# Nanobody substitutions against a RelE/ParE family toxin

The target is a type II toxin-antitoxin system RelE/ParE family toxin from Endozoicomonas.

Target sequence: MGSVMSANYTVRQKAQEDVASIWLYTAGQWGEEQADRYLKKIRDKFEWLADNPRAGQRRKDIDPDIYGTPVGIHLILYDVIDEQPDIIAVIHQSSDVKNWLKAR

Starting nanobody, numbered sequentially: QVQLVETGGGLVQAGGSLRLSCATSGFTLRLYETGWYRQAPGKERELVASINFLDIPEYADSVKGRFTISRDNAKNTISLEMNSLKPDDTAVYYCNIKSYLNPDDNNWGQGTQVTVSS

Backbone model:
């Protein structure tokens, strides 16, 4: 087993699409520098969750295993698998989370 | 206009090293998953390594610990550092750039030959 750089968290495909969409929207409204700063804020929160996987708010109103934590104007939805956060989605904080999960 | 150009291939002795580079233009790499694939004669093209916009890499089991993928968004390059090369690593290596937001936006370079002699 050689040296491999790996994340202490995983990011589901939907969450990757969410963050790409957020970057694109932010860049269109406020420019790429602002979008890069916001992307860094999101990435830093993912890294913080890797050190604090159960620090988010339990969202048992949706699913007993799902947590939520805010970042900027968005909500990170994740569960914990093998003591690591598994990022499910990054949605706007005004979103109706129950309807979002049902539509999936 | 978009372009992907691979460089850095060649002939190397087993145990040696090579560094592949993919120069890109016309891409906003933040919107793309990027990676390296390879194809040996008579085999299907297979993933070697990918790196997402969060700089999280994934590797094929056969290359873990020996290969390192990286990308530089400011220079628009994706790199593959290959160490401890084996004859089984002999293949044409292709750069791939695939949009997160548009599945039809999937782009391949022309490839660069890597040959590892025993």
């Amino acid at each position: 087993m050689g040296s491999v750089m790996s994340a202490n968290y995983t990011v589901r495909q939907k969450a990757q699409e969410d963050v790409a969409s957020i970057w694109l929207y932010t860049a269109g409204q406020w420019g790429e520098e602002q979008a890069d700063r916001y992307l860094k804020k999101i990435r830093d929160k993912f890294e913080w969750l890797a050190d604090n996987p159960r620090a988010g708010q339990r969202r048992k109103d949706i699913d007993p295993d799902i947590y939520g934590t805010p970042v900027g104007i968005h909500l990170i939805l994740y569960d914990v698998i093998d003591e690591q956060p598994d990022i499910i989605a990054v949605i706007h904080q005004s979103s109706d989370v129950k309807n979002w999960l049902k539509a999936r | 206009q978009v372009q992907l150009v691979e460089t850095g291939g060649g002939l190397v002795q087993a145990g040696g090293s090579l560094r592949l580079s993919c120069a890109t233009s016309g891409f906003t790499l933040r919107l793309y998953e990027t990676g390296w694939y390879r194809q040996a004669p008579g085999k299907e093209r297979e993933l070697v390594a990918s790196i997402n916009f969060l700089d999280i890499p994934e590797y094929a089991d056969s290359v873990k610990g020996r290969f390192t993928i990286s990308r530089d968004n400011a220079k628009n390059t994706i790199s593959l550092e290959m160490n401890s090369l084996k004859p089984d690593d002999t293949a044409v290596y292709y750069c791939n750039i695939k949009s997160y937001l548009n599945p039809d936006d999937n782009n391949w370079g022309q490839g660069t030959q890597v040959t590892v002699s025993s």

Nothing here was measured: all structures and effects on binding are a model's predictions.

## R30L/P57I

What happens when the binder's Arg30 in CDR1 and Pro57 in CDR2 become leucine and isoleucine?

The pair is predicted to destabilize the complex, so the starting nanobody remains the parent. Arg30 lies against target Trp23 and forms a salt bridge with Asp36, which leucine cannot replace. Pro57 has no steady contact. The design cannot be placed reliably, leaving the cause open.

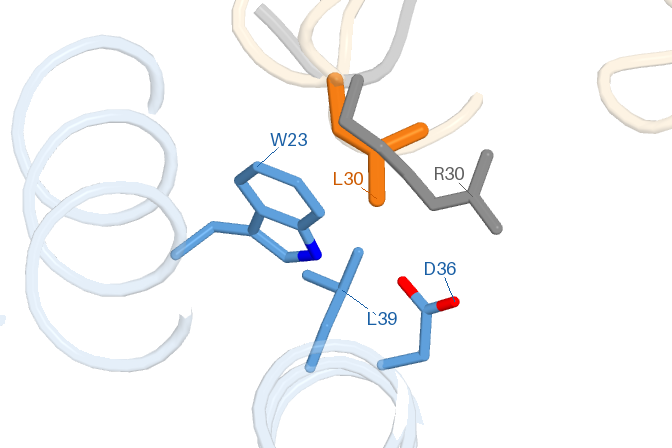
R30L overlaid on the parent's pose, with the old side chain gray, the new one orange, and target Trp23, Asp36 and Leu39 blue. Each close-up shows one of several predicted models, with close polar atoms joined by dashes; a bond that most other predictions lack is treated as absent in the text.

## R30L/F53T/D55E

How does Leu30 fare alongside threonine and glutamate in CDR2?

The modelled interface deteriorates. The binder shifts pose, with Leu30 meeting target Ala20, Trp23 and Leu24. Phe53 covers target Gln16, Val19 and Leu39, whereas Thr53 only grazes Asp36. Glu55 loses Asp55's faint contact with target Arg43. No single substitution can be blamed.

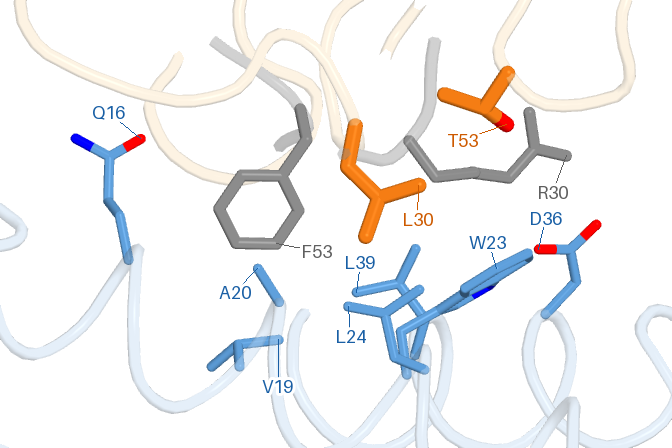
R30L/F53T with target Gln16, Val19, Trp23 and Asp36.

## T28F/Y100I

What if CDR1 gains an aromatic ring while CDR3 loses one?

Predicted stability is about the same, and the parent stays. Phe28 keeps threonine's contact with target Trp23 and adds Glu32. Ile100 retains tyrosine's partners, target Gln16 and Ala20, and adds Glu17. Both substitutions may be tolerated, or their effects may cancel.

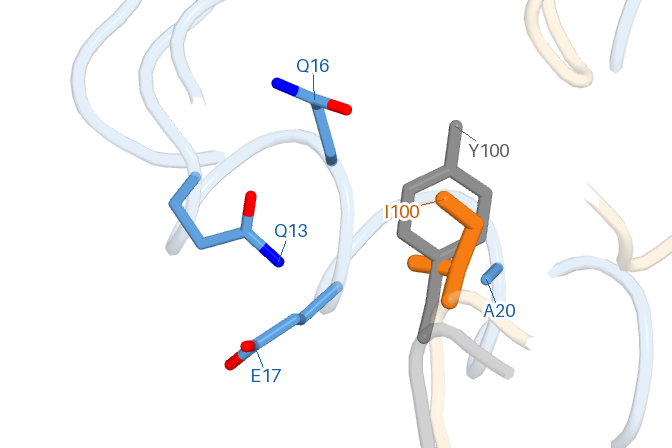
Y100I with target Gln13, Gln16, Glu17 and Ala20.

## T34S/F53S

What do serines do at binder positions 34 and 53?

They are predicted to stabilize the complex, and this design becomes the parent. Position 34 in CDR1 has no steady contact either way. Ser53 only brushes target Val19, Ala20 and Leu39, but binder Leu54 now reaches target Val19 and Leu39, and binder Arg30 also reaches that leucine. Removing the ring may let its neighbours settle closer, although T34S could contribute.

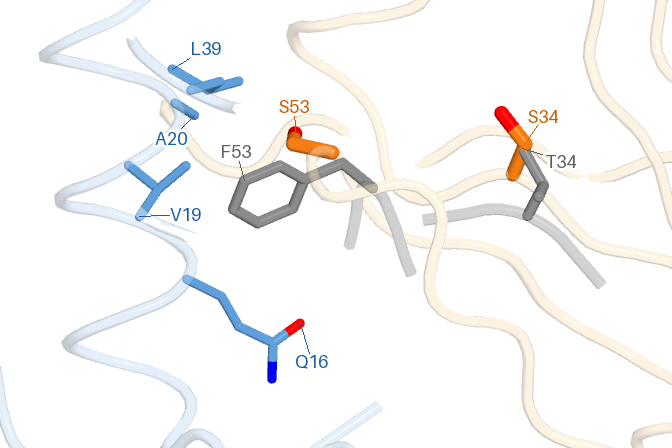
T34S/F53S with target Gln16, Val19, Ala20 and Leu39.

## S53G/Y100F

What follows if the binder loses the Ser53 side chain and the Tyr100 hydroxyl?

The modelled interface deteriorates sharply, with no dependable pose. In this parent, Tyr100 hydrogen-bonds to target Gln16, which a phenylalanine side chain cannot do. Glycine removes serine's light contacts and may loosen CDR2. Either could matter.

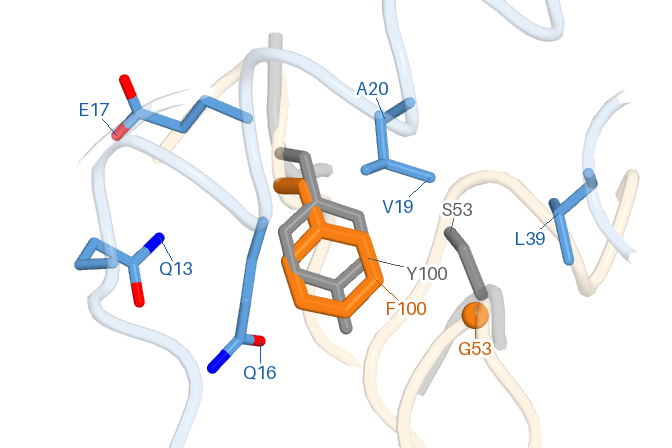
S53G/Y100F with target Gln16, Glu17, Val19 and Ala20.

## R30Y/N52L/L54Q

How does the binder respond to Tyr30, Leu52 and Gln54 together?

The combination is predicted to destabilize the complex greatly, and its placement is uncertain. Asn52 only skims target Val4 and Gln16, but Leu54 nestles among target Val19, Leu39, Arg43 and Phe46. Polar glutamine probably suits that largely nonpolar patch poorly, and Tyr30 forfeits the salt bridge.

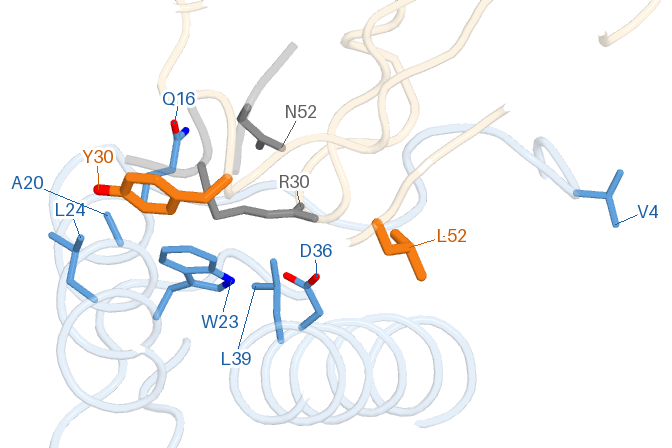
R30Y/N52L with target Val4, Gln16, Trp23 and Asp36.

## T28W/L31M/S53L

What comes of tryptophan and methionine in CDR1, with leucine at 53?

The modelled interface improves, making this the new parent. Where Thr28 meets only target Trp23, Trp28 also covers Leu24, Ala27 and Glu32, hydrogen-bonding to the last. Met31 keeps leucine's partners, and Leu53 rests on target Val19 and Ala20. The broader packing plausibly outweighs the loss of binder Tyr100's hydrogen bond, though no substitution is isolated.

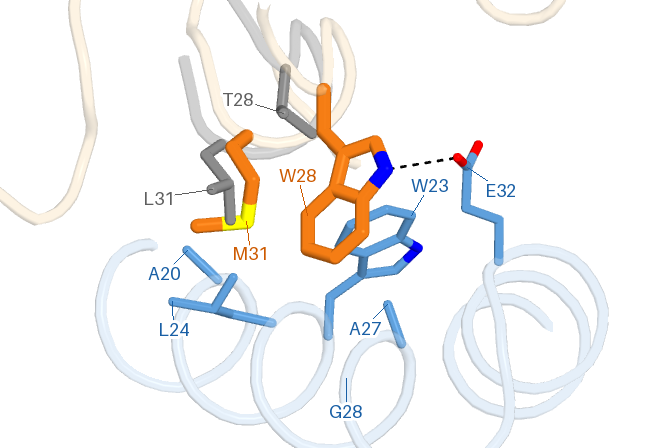
T28W/L31M with target Trp23, Leu24, Ala27 and Glu32.

## M31L/Y100D

What if binder Leu31 returns and Tyr100 becomes aspartate?

A large destabilization is predicted. Leu31, like methionine, contacts target Ala20, Trp23 and Leu24. Asp100 hydrogen-bonds to target Gln13 but gives up the packing against Gln16 and Ala20. It is the likelier cause, being short and negatively charged near target Glu17.

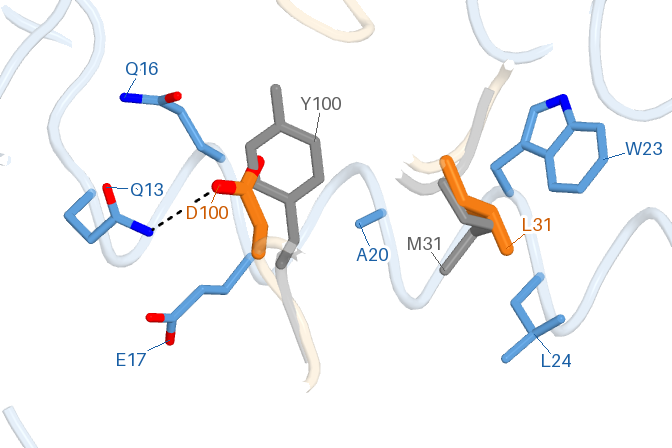
M31L/Y100D with target Gln13, Gln16, Ala20 and Trp23.

## L53R/L101P

How do arginine in CDR2 and proline in CDR3 affect the complex?

They are predicted to destabilize it severely, and no trustworthy pose emerges. Arginine brings charge to where Leu53 meets nonpolar target Val19 and Ala20. Proline may distort the loop that holds Leu101 against target Glu17, Ala20 and Ser21.

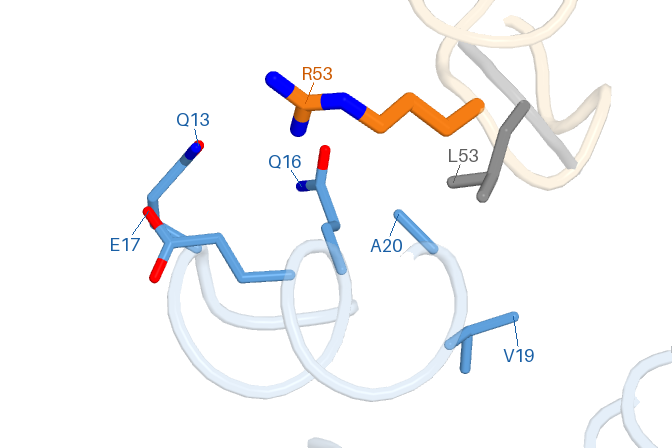
L53R with target Gln16, Val19 and Ala20.

## L54Y/E58Q

What happens with tyrosine at 54 and glutamine at 58, both in CDR2?

The modelled interface deteriorates greatly. Leu54 sits among target Val11, Leu39, Arg43 and Phe46, with a backbone hydrogen bond to Arg43, while Glu58 touches target Val4. Tyrosine may be too bulky here, but without a reliable pose that remains conjecture.

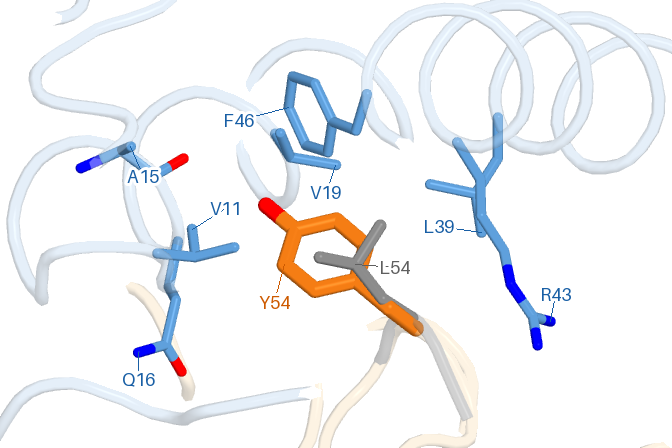
L54Y overlaid on the parent's pose, with target Val11, Leu39, Arg43 and Phe46.

## L53I/Y100S

What if binder Leu53 becomes its isomer and Tyr100 shrinks to serine?

This is predicted to destabilize the complex strongly. Ile53 keeps the contacts with target Val19 and Ala20, although binder Leu54 loses target Leu39. Ser100 scarcely reaches target Gln13, Glu17 and Ala20, suggesting it is too small to replace the ring.

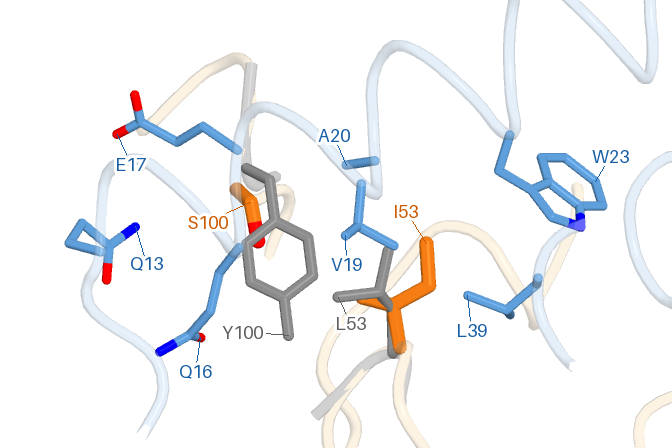
L53I/Y100S with target Gln16, Glu17, Val19 and Ala20.

## Y100N/L101H

How does CDR3 fare with asparagine and histidine side by side?

The modelled interface deteriorates badly, and the binder's position is unresolved. Both Tyr100 and Leu101 cover target Ala20 in the parent. More polar replacements probably make poorer partners for its methyl group.

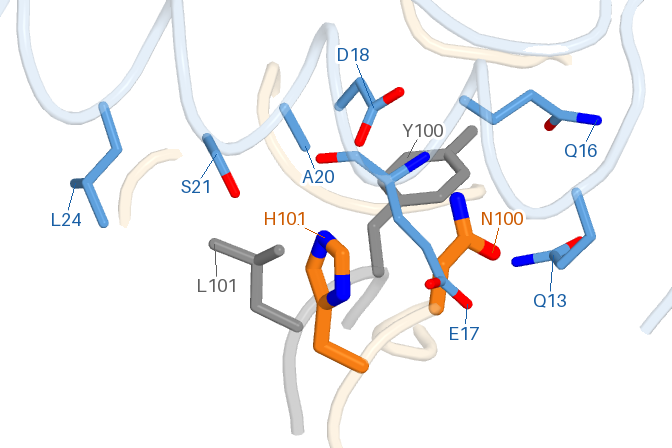
Y100N/L101H overlaid on the parent's pose, with target Gln16, Glu17, Ala20 and Ser21.

## R30F/N52L/L101D

What results from Phe30, Leu52 and Asp101, one in each binder loop?

The trio is predicted to destabilize the complex greatly. Phe30 cannot form the salt bridge to target Asp36, and Asp101 replaces leucine's packing with a charge that target Glu17 may repel. Asn52 has little contact to lose. With no credible pose, these explanations stay tentative.

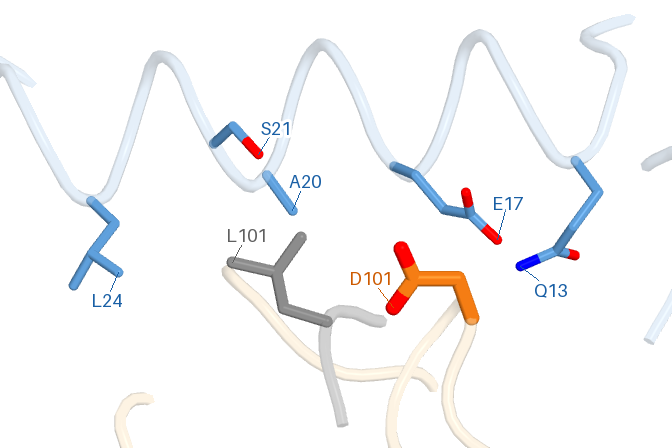
L101D overlaid on the parent's pose, with target Glu17, Ala20 and Ser21.

## Y100H/L101Q

What about histidine at 100 and glutamine at 101 in CDR3?

The modelled interface deteriorates steeply. His100 makes only glancing contact with target Gln16, Glu17 and Ala20. Gln101 still meets target Ala20 and gains a hydrogen bond to Ser21, which apparently cannot repay the lost packing.

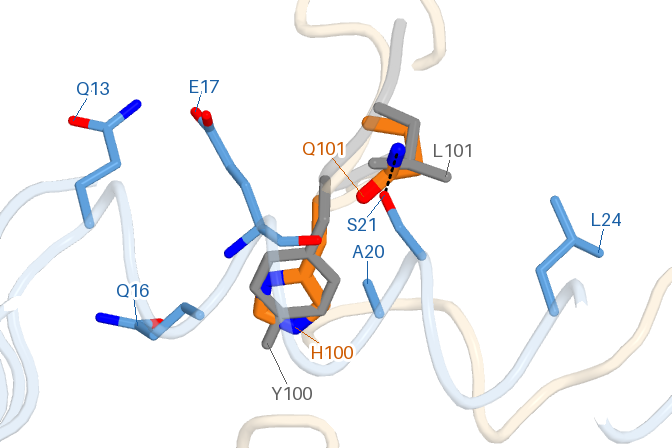
Y100H/L101Q with target Gln16, Glu17, Ala20 and Ser21.

## L53F/L54H

What if both CDR2 leucines give way to rings?

A large loss of stability is predicted. The binder adopts another pose, with Phe53 against target Asp36 and Leu39, and His54 hydrogen-bonded to that aspartate. Position 54 thus leaves its nonpolar patch, perhaps because histidine fits it poorly or the rings crowd each other.

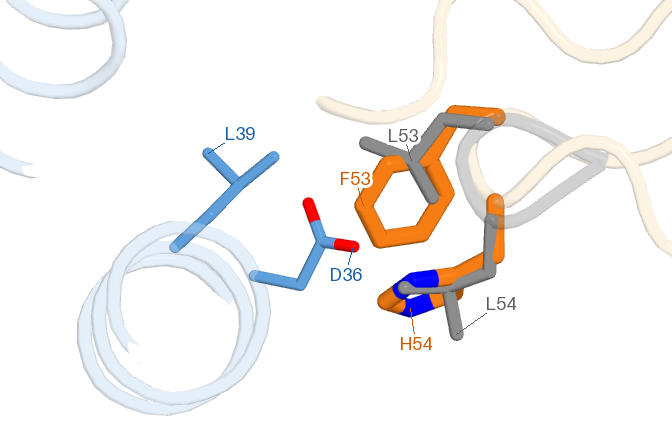
L53F/L54H with target Asp36 and Leu39, the parent overlaid on the new pose.

## Y100V/L101M

How does a nonpolar pair, valine and methionine, do in CDR3?

The modelled interface deteriorates greatly. Val100 contacts target Gln16, Glu17 and Ala20, while Met101 keeps target Glu17 and Ala20 but loses Ser21. Binder Trp28 also loses target Ala27. These modest changes do not explain so large an effect.

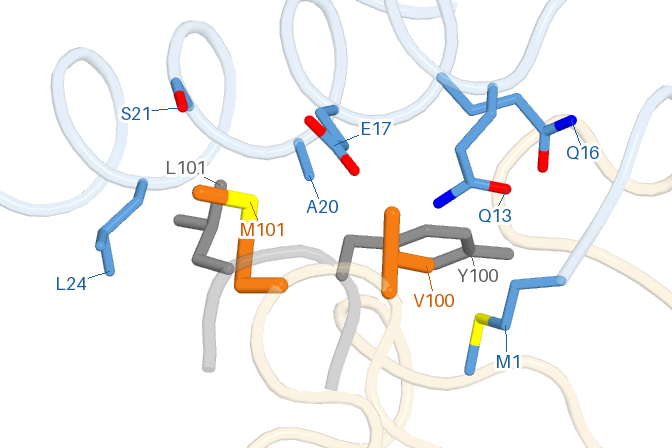
Y100V/L101M with target Gln16, Glu17, Ala20 and Ser21.

## W28L/R30M/E58Y

What do Leu28, Met30 and Tyr58 do to the binder?

Predicted stability is essentially unchanged, and the parent is kept. Leu28 only brushes target Trp23, Leu24 and Glu32, and Tyr58 loses target Val4. Met30 preserves arginine's packing against target Trp23 and Leu39 without the salt bridge, suggesting that this packing may matter more than the charge.

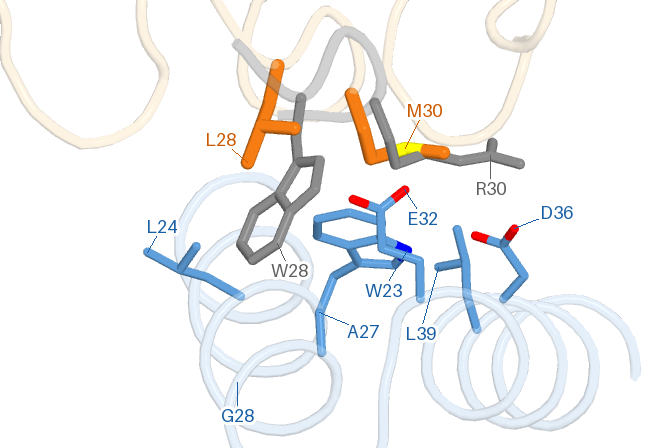
W28L/R30M with target Trp23, Glu32, Asp36 and Leu39.

## M31L/L53V

What happens when binder Leu31 returns alongside valine at 53?

The pair is predicted to stabilize the complex and is carried forward. Leu31 keeps methionine's partners, while Val53 adds target Gln16 to Val19 and Ala20. Binder Tyr100 regains its hydrogen bond to target Gln16, and binder Leu101 trades target Glu17 for Leu24. Compact valine may let CDR3 seat better, though Leu31 could share the credit.

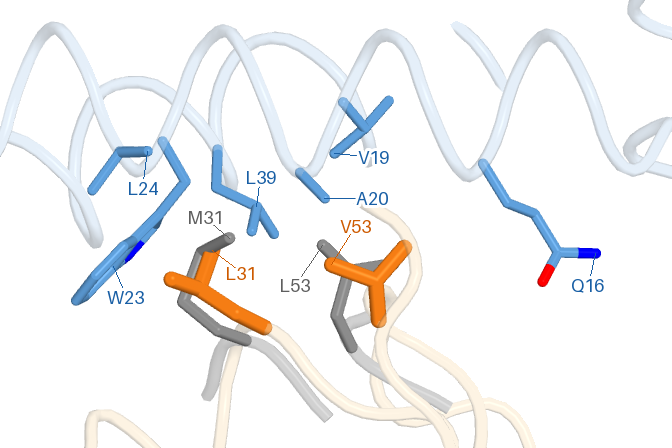
M31L/L53V with target Gln16, Val19, Ala20 and Trp23.

## T28W/T34S/F53V

That design is the best overall. It differs from the start by these three substitutions, and its confidently modelled interface is greatly improved.

Final sequence: QVQLVETGGGLVQAGGSLRLSCATSGFWLRLYESGWYRQAPGKERELVASINVLDIPEYADSVKGRFTISRDNAKNTISLEMNSLKPDDTAVYYCNIKSYLNPDDNNWGQGTQVTVSS

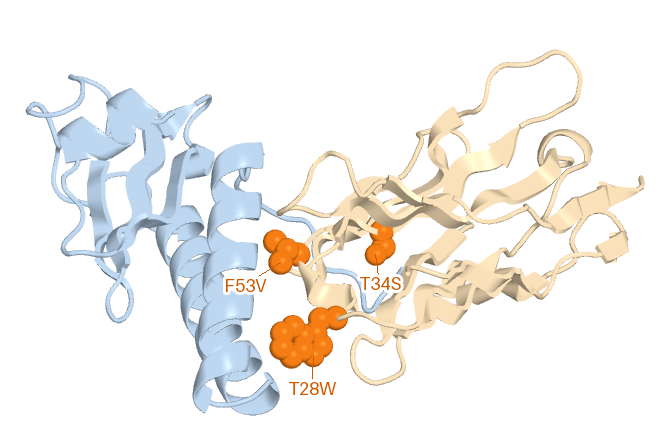
The final complex, with the target pale blue, the binder pale orange and side chains that differ from the start as orange spheres.

The predictions favor nonpolar packing along the target's helices. In CDR1, that means Trp28 and Leu31 around target Trp23 and Leu24, and a long side chain at 30 reaching target Leu39. Neither Trp28 nor Arg30 appears indispensable.

In CDR2, they favor a modest side chain at 53, such as valine, over target Val19 and Ala20. Leucine at 54 suits the patch formed by target Val11, Leu39 and Phe46, while binder Ile56 covers target Tyr9. In CDR3, they favor Tyr100 against target Gln16 and Ala20, and Leu101 against target Ala20, Ser21 and Leu24.

Although substitutions always come in combination here, the predictions argue against polar or aromatic replacements for binder Leu54, small or charged residues at 100, and giving up Leu101.